Engineer: The target is phosphatase NudJ from Pseudomonadota.

Target sequence: MSTIWKPHVVVATVLEEDNKYLLVEESVDEKRVLNQPAGHLEPGESLKDAAIRETLEETGRVVSIDYLIGIYLMCSEDFQNTFLRFCFKGKILSYDEDHKLDDDIIRTHWMSKKNLTQQQKKPRSSLVMKAIQDYEKGNKYSLTLLHTDHYYV

Starting minibinder: HLSEEEREELERMLRRAMRRFARLLALYQKAERKARESSGGDSEKDGELVEQLRAMLQNVMVRIMRIMRRLAEQ

The two are predicted to dock like this:
Amino acid sequence: MSTIWKPHVVVATVLEEDNKYLLVEESVDEKRVLNQPAGHLEPGESLKDAAIRETLEETGRVVSIDYLIGIYLMCSEDFQNTFLRFCFKGKILSYDEDHKLDDDIIRTHWMSKKNLTQQQKKPRSSLVMKAIQDYEKGNKYSLTLLHTDHYYV
Amino acid sequence: HLSEEEREELERMLRRAMRRFARLLALYQKAERKARESSGGDSEKDGELVEQLRAMLQNVMVRIMRIMRRLAEQ
Repeated sequence: MSTIWKPHVVVATVLEEDNKYLLVEESVDEKRVLNQPAGHLEPGESLKDAAIRETLEETGRVVSIDYLIGIYLMCSEDFQNTFLRFCFKGKILSYDEDHKLDDDIIRTHWMSKKNLTQQQKKPRSSLVMKAIQDYEKGNKYSLTLLHTDHYYV
Repeated sequence: HLSEEEREELERMLRRAMRRFARLLALYQKAERKARESSGGDSEKDGELVEQLRAMLQNVMVRIMRIMRRLAEQ
């Protein structure tokens, strides 16, 4: 019997205020890396809902999603995994200062693009900076592009 | 029929959804209190937050109901 190949479907959210970006510092294989708030799509979620959930869980921010910046396909460094990443532009509605971060999340940072290129920590994937560049170029796709079939009721 | 492994996964999903619901409810109640006390320019922003949290609560409640229905279909 063959096993059906499946990419990892992930979502990410760009949050920008005053030319700074909200990023999450996480520990991967003993190295600290920076990423947008991001994570896997879960069963029964829309892509938009996953982005809102991951942002709240990883940063304590409740967000709304404005539009899609882009869709990116990438292999992991060891070529063992394929990631299909949907990257959104979000807007912060509130910040829960009492939010406790997951063990894998070290802290959040507001960083300029310049500071990201000069970071001493291990570089994140190329898609972190690519998403910021695409956002700054004005890449914007309506959320109506994304259709979610509802399979209850 | 659900396998033992499938049932355990659904139960894990249910526990996560219940925790998410509890946190969202707390945030919603806080936001709703703030919105009742709002006047002037903050009123629109407070309303947007309340509506976003209401939508998130509704979505999680529906997920909970779906998981419970699947667990009951043995």

Analyst: All structures and binding effects discussed here are computed, not measured.

Engineer: The first design makes R66M in the binder's second helix, where Arg66 rests against target Tyr152. What happens?

Analyst: It is predicted to stabilize the complex and becomes the incumbent, our running best. Met66 only grazes target Val153, and binder Arg23 loses its salt bridge to target Asp96 and hydrogen bond to His99. These contacts don't explain the gain.

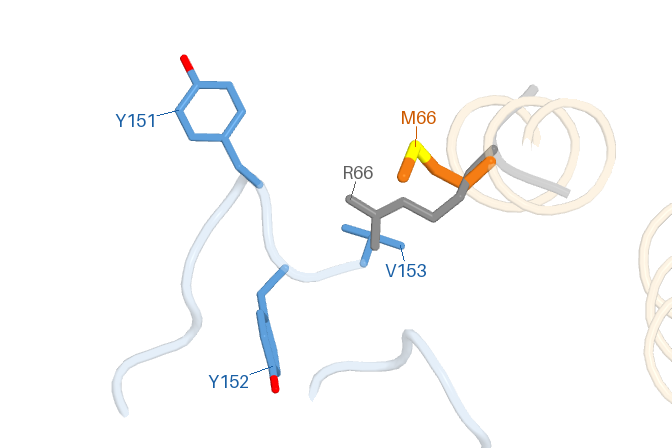
R66M near target Tyr151, Tyr152 and Val153, with the old side chain gray, the new one orange and target residues blue. Dashes in these pictures mark polar contacts in a single prediction; the discussion ignores those that don't recur across predictions.

Engineer: What about E48N with M56L? Binder Glu48 pairs with target Lys91 and touches Leu93, while Met56 lies against target Ile52.

Analyst: That design is much less likely to bind, by the model, and is dropped. No reliable pose emerges. Asparagine cannot keep the salt bridge, and branched leucine may fit worse than flexible methionine; either could be responsible.

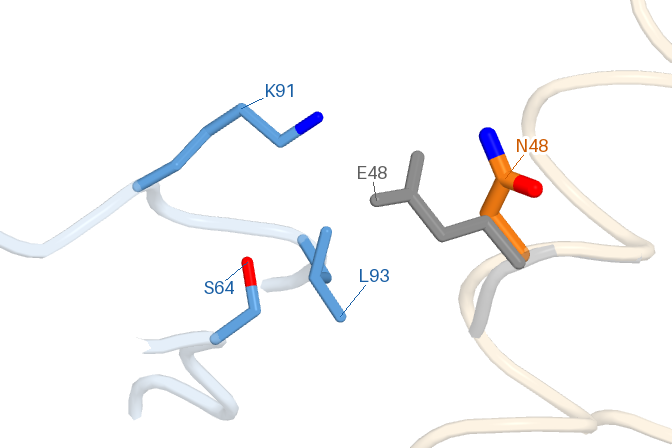
E48N laid onto the incumbent's pose, beside target Ser64, Lys91 and Leu93.

Engineer: And R20H with K45H? Arg20, in the binder's first helix, bridges target Glu42 and Glu57 and lies against Arg53 despite their like charges. Binder Lys45 has no lasting contact.

Analyst: The pair is expected to hurt badly, so the incumbent stays. The binder finds no dependable placement. Histidine, short and mostly neutral, probably cannot span those glutamates, though neither mutation is isolated.

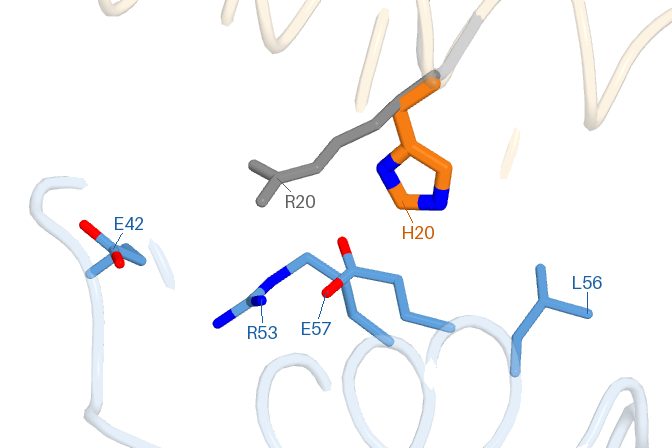
R20H near target Glu42, Arg53, Leu56 and Glu57.

Engineer: How do K45R and M66L fare? Binder Lys45 is free of the target, and Met66 skims target Val153.

Analyst: They are predicted to be harmless but no improvement, and aren't kept. Neither new residue holds a contact, suggesting both sit at the margin, although binder Arg23 regains its hydrogen bond to target His99.

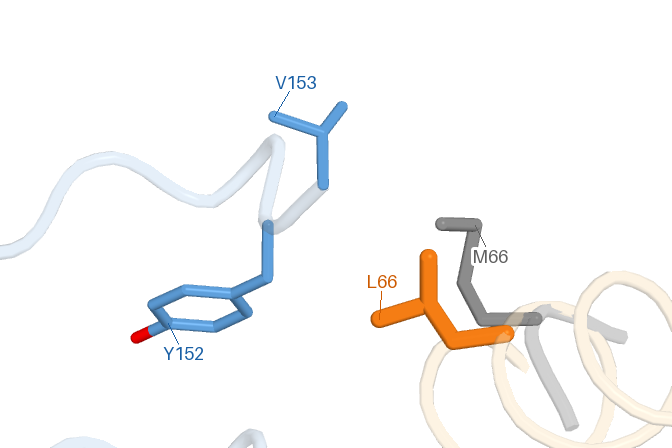
M66L near target Tyr152 and Val153.

Engineer: Take R20K with R63E. Binder Arg20 spans target Glu42 and Glu57, and binder Arg63 pairs with target Glu45.

Analyst: Together they are predicted to destabilize the complex severely and are discarded. The pose becomes uncertain. Lysine keeps the charge but lacks arginine's broad hydrogen-bonding head, while Glu63 would face an acidic loop. Either could contribute.

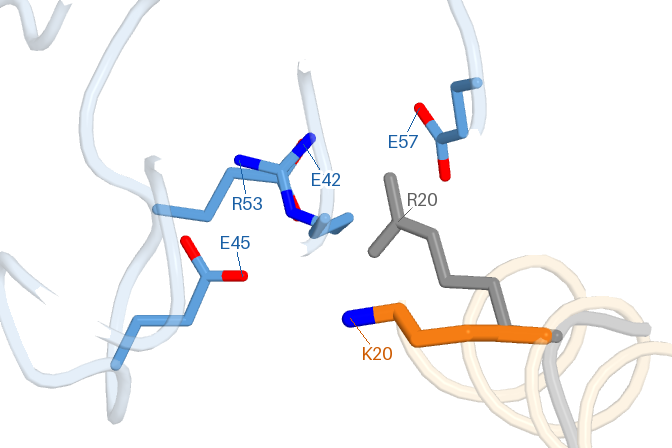
R20K laid onto the incumbent's pose, among target Glu42, Glu45, Arg53 and Glu57.

Engineer: What of L53M and M56Y? Binder Leu53 leans on target Val62, and Met56 on target Ile52.

Analyst: Binding is predicted to weaken sharply, so neither survives. No convincing complex forms. Tyrosine may crowd this hydrophobic patch, or methionine may match Val62 less well than leucine.

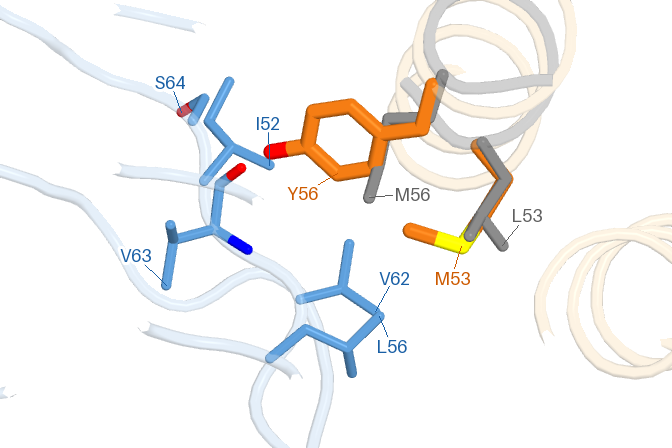
M56Y and L53M laid onto the incumbent's pose, near target Ile52, Leu56 and Val62.

Engineer: Next come Q52V and A55N. Binder Gln52 hydrogen-bonds to the backbone of target Val63 and touches Ser64 and Leu93. Ala55 has no regular partner.

Analyst: These are expected to help, and both enter the incumbent. Val52 nestles against target Val62 and Leu93, Asn55 hydrogen-bonds to target Asp49, and binder Arg23 engages target Leu56 and His99. Matching nonpolar to nonpolar and polar to polar plausibly pays, though the credit can't be divided.

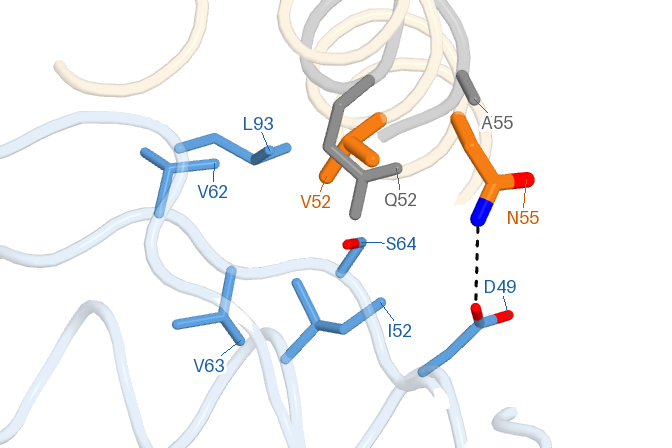
Q52V and A55N near target Asp49, Ile52, Val62 and Leu93.

Engineer: Consider R23E, L53V and R63Q. Binder Arg23 pairs with target Asp96 and contacts Leu56 and His99. Leu53 meets target Val62, and Arg63 target Pro43.

Analyst: The combination is predicted to be very harmful and is set aside. It yields no trustworthy pose. Glu23 might be repelled by target Asp96, and the shorter Val53 might leave a gap, but no mutation is isolated.

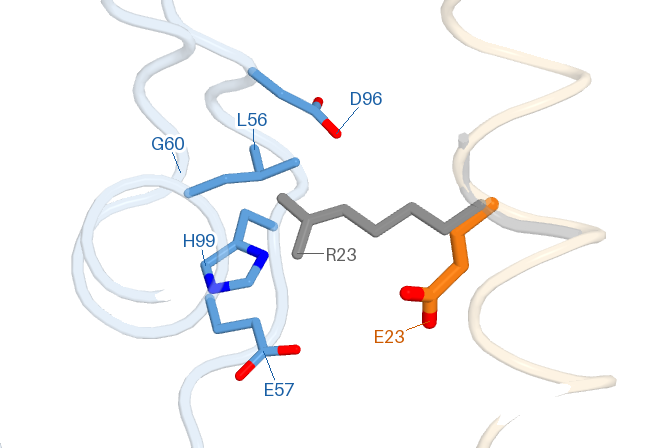
R23E laid onto the incumbent's pose, near target Leu56, Asp96 and His99.

Engineer: How about R16K, L49A and N59V? Binder Arg16 brushes target Glu42 and Glu57, Leu49 covers target Val62, Leu93 and Ser94, and Asn59 hydrogen-bonds to target Asp49.

Analyst: By the model, this design is more likely to bind, and it takes over. Lys16 forms a salt bridge with target Glu42, while Ala49 and Val59 make only glancing contact. Binder Lys30 now pairs with target Asp96 and Asp98, as Arg23 releases Leu56 and His99. The new charge pairs may outweigh the losses.

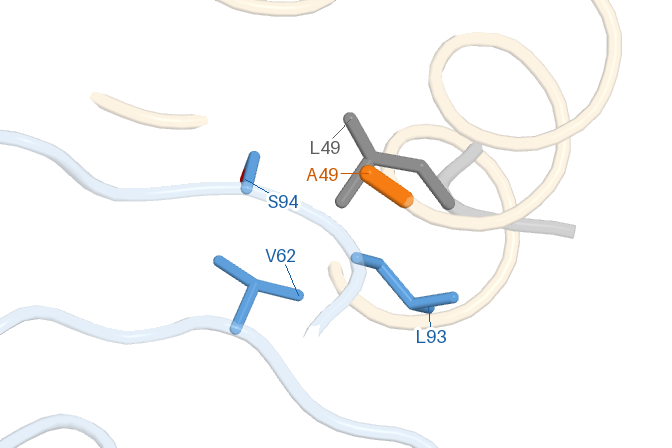
L49A beside target Val62, Leu93 and Ser94.

Engineer: Now E48D, V52T, M56I and R63M. Binder Glu48 pairs with target Lys91, Val52 touches target Val62, and Met56 spans target Ile52, Arg53 and Leu56. Arg63 engages target Glu42 and the Pro43 backbone.

Analyst: They are expected to hurt greatly, and the incumbent stands. Asp48 keeps target Leu93 but loses Lys91. Thr52 meets target Ile52 and Val62, Ile56 contacts only Asp49 and Ile52, and Met63 scarcely reaches Pro43. Binder Asn55 also loses its hydrogen bond. Shorter reach and lost polar bonds probably add up.

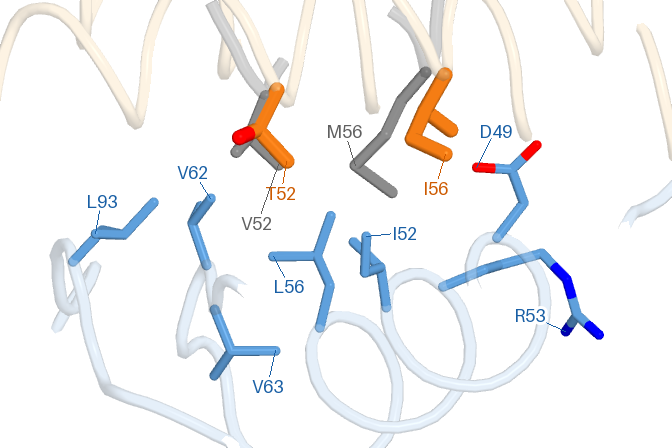
V52T and M56I near target Asp49, Ile52, Arg53, Leu56 and Val62.

Engineer: What do K16H and R20L do? Binder Lys16 and Arg20 both pair with target Glu42, and Arg20 also with Glu57.

Analyst: A large destabilization is predicted, so they are left behind. His16 hydrogen-bonds to target Glu57 and Leu20 still touches Arg53, but the salt bridges from both positions vanish. Binder Lys30 also loses target Asp98. New contacts from binder Lys45 and Glu48 apparently cannot replace those charge pairs.

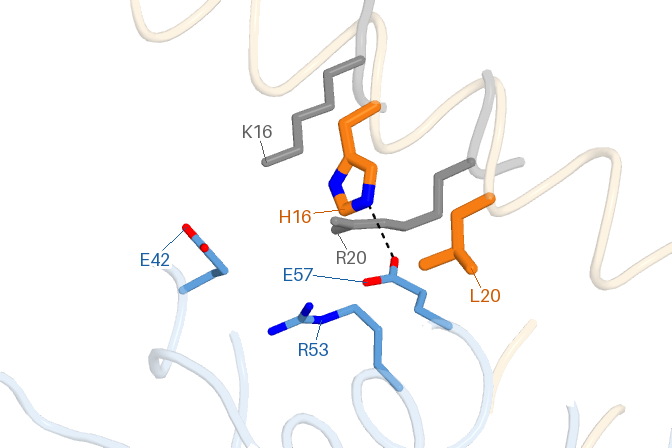
R20L and K16H facing target Glu42, Arg53 and Glu57.

Engineer: And L24F, A49K and L53F? Binder Leu24 grazes target Leu56, Ala49 lightly meets target Val62, Leu93 and Ser94, and Leu53 rests on Val62.

Analyst: The model makes this design far less likely to bind, and it is dropped. No placement is dependable. The aromatic rings may overfill the interface, or lysine may bring charge onto a largely nonpolar surface.

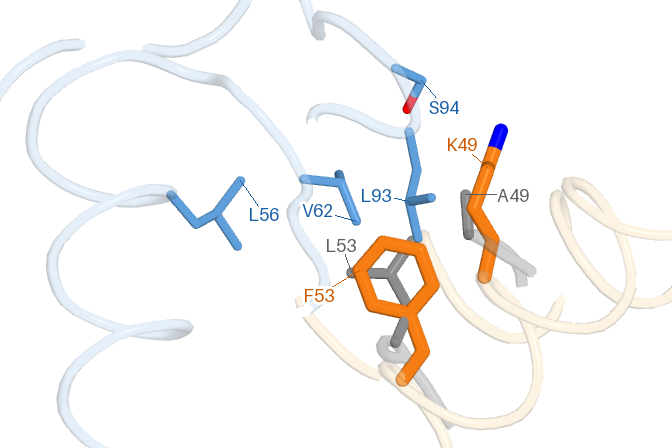
A49K and L53F near target Leu56, Val62, Leu93 and Ser94.

Engineer: What about E11Q with R63Q? Binder Glu11 has no steady partner, while Arg63 pairs with target Glu42 and hydrogen-bonds to the Pro43 backbone.

Analyst: Both are carried forward, as the pair is predicted to strengthen binding. Gln63 keeps the backbone bond without the salt bridge, and Gln11 stays unengaged. The contacts don't explain the gain, but position 63 apparently needs no charge. That shifts suspicion for the earlier R63Q design toward R23E or L53V.

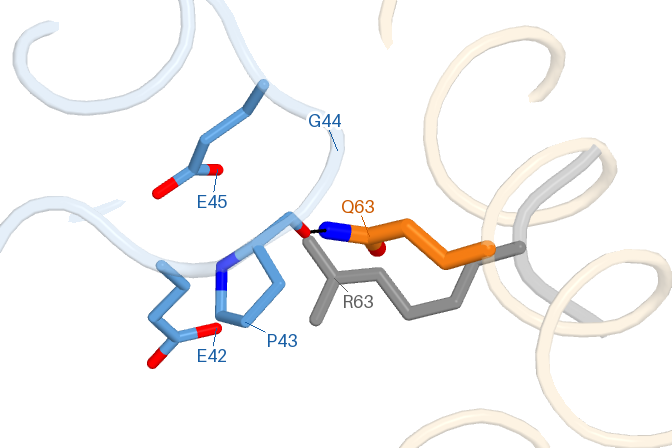
R63Q beside target Glu42, Pro43, Gly44 and Glu45.

Engineer: Take M13F, A17L, K45Q and I67V. Binder Lys45 skims target Ile92 and Leu93; the others make no lasting contact.

Analyst: The set is predicted to be helpful and becomes the incumbent. Phe13 lies against target Glu42 and Pro43, and Gln45 touches target Leu93 and hydrogen-bonds to its backbone. Leu17 and Val67 remain unengaged. Binder Gln63 adds a hydrogen bond to target Glu42 and, with Met66, settles against Gly44. Fuller coverage of that loop may contribute.

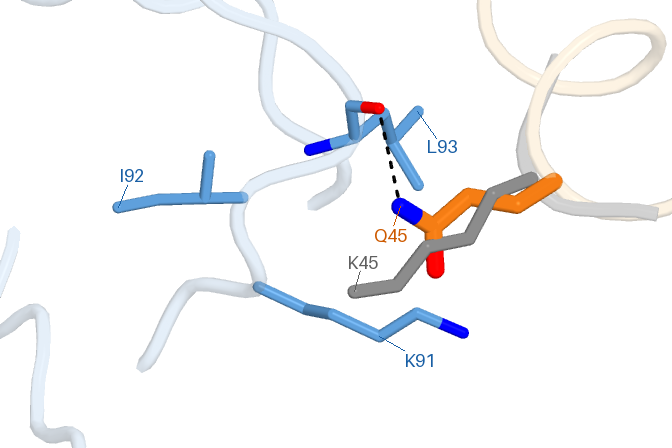
K45Q beside target Lys91, Ile92 and Leu93.

Engineer: How do E37A and V62G compare? Neither binder Glu37 nor binder Val62 holds a target contact.

Analyst: They are expected to make little difference and aren't adopted. The replacements don't engage the target either, which probably explains it.

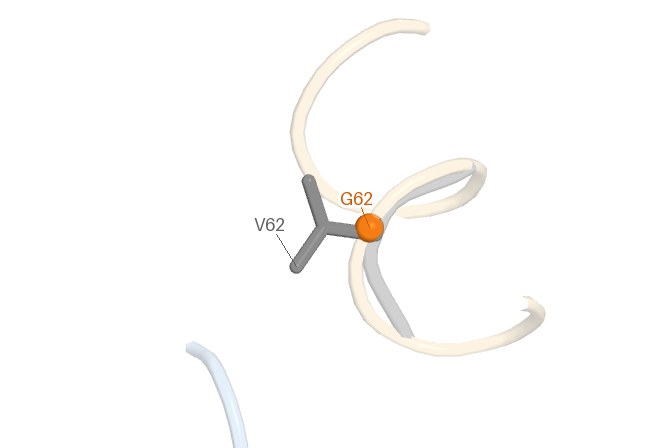
V62G, with no target residue close enough to draw.

Engineer: And Y28H, E37A and Q58R? None of these binder positions steadily touches the target.

Analyst: Predicted binding is about unchanged, so the incumbent stays. The new side chains likewise find no partner, so their chemistry seems to matter little.

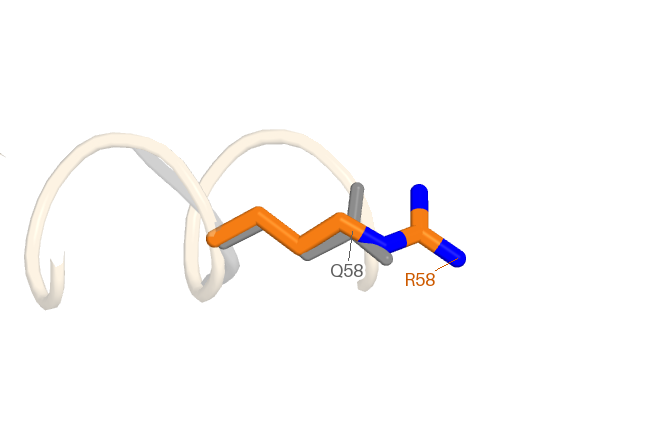
Q58R, with no target residue near enough to show.

Engineer: Which design is best overall?

Analyst: The incumbent, carrying E11Q, M13F, R16K, A17L, K45Q, L49A, Q52V, A55N, N59V, R63Q, R66M and I67V. It has a confidently modelled interface and is far more likely to bind than the start, by the model.

Final sequence: HLSEEEREELQRFLRKLMRRFARLLALYQKAERKARESSGGDSEQDGEAVEVLRNMLQVVMVQIMMVMRRLAEQ

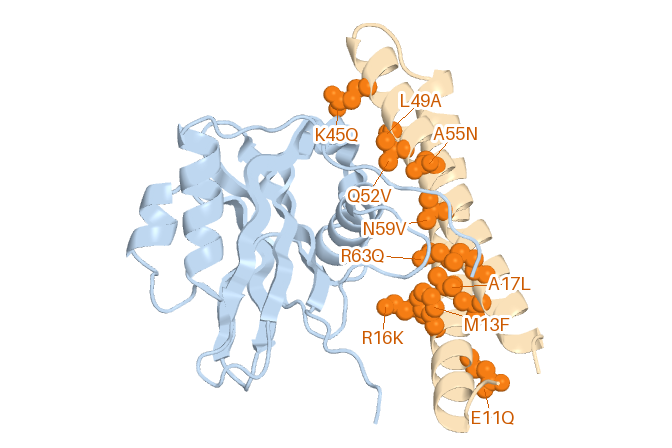
The whole final complex, with the target pale blue, the binder pale orange and side chains that differ from the start as orange spheres.

Engineer: What does this target want from a binder?

Analyst: The predictions favor positive side chains on the first helix facing the target's acidic patches: Lys16 and Arg20 at Glu42, Arg20 also at Glu57, and Lys30 at Asp96 and Asp98. Binder Arg23 hydrogen-bonds to target His99.

They also favor aliphatic side chains in the middle, with binder Leu27, Val52, Leu53 and Met56 covering target Ile52, Leu56, Val62 and Leu93. Around these, binder Glu48 pairs with target Lys91, and neutral amides at 45, 55 and 63 hydrogen-bond to target Leu93, Asp49 and the Glu42 loop, against which binder Phe13 also rests.

They argue against replacing binder Arg20, Glu48, Leu53 or Met56, placing acids at 23 or 63, or adding aromatic bulk to the central patch. Those mutations always came with others, so each warning is an inference.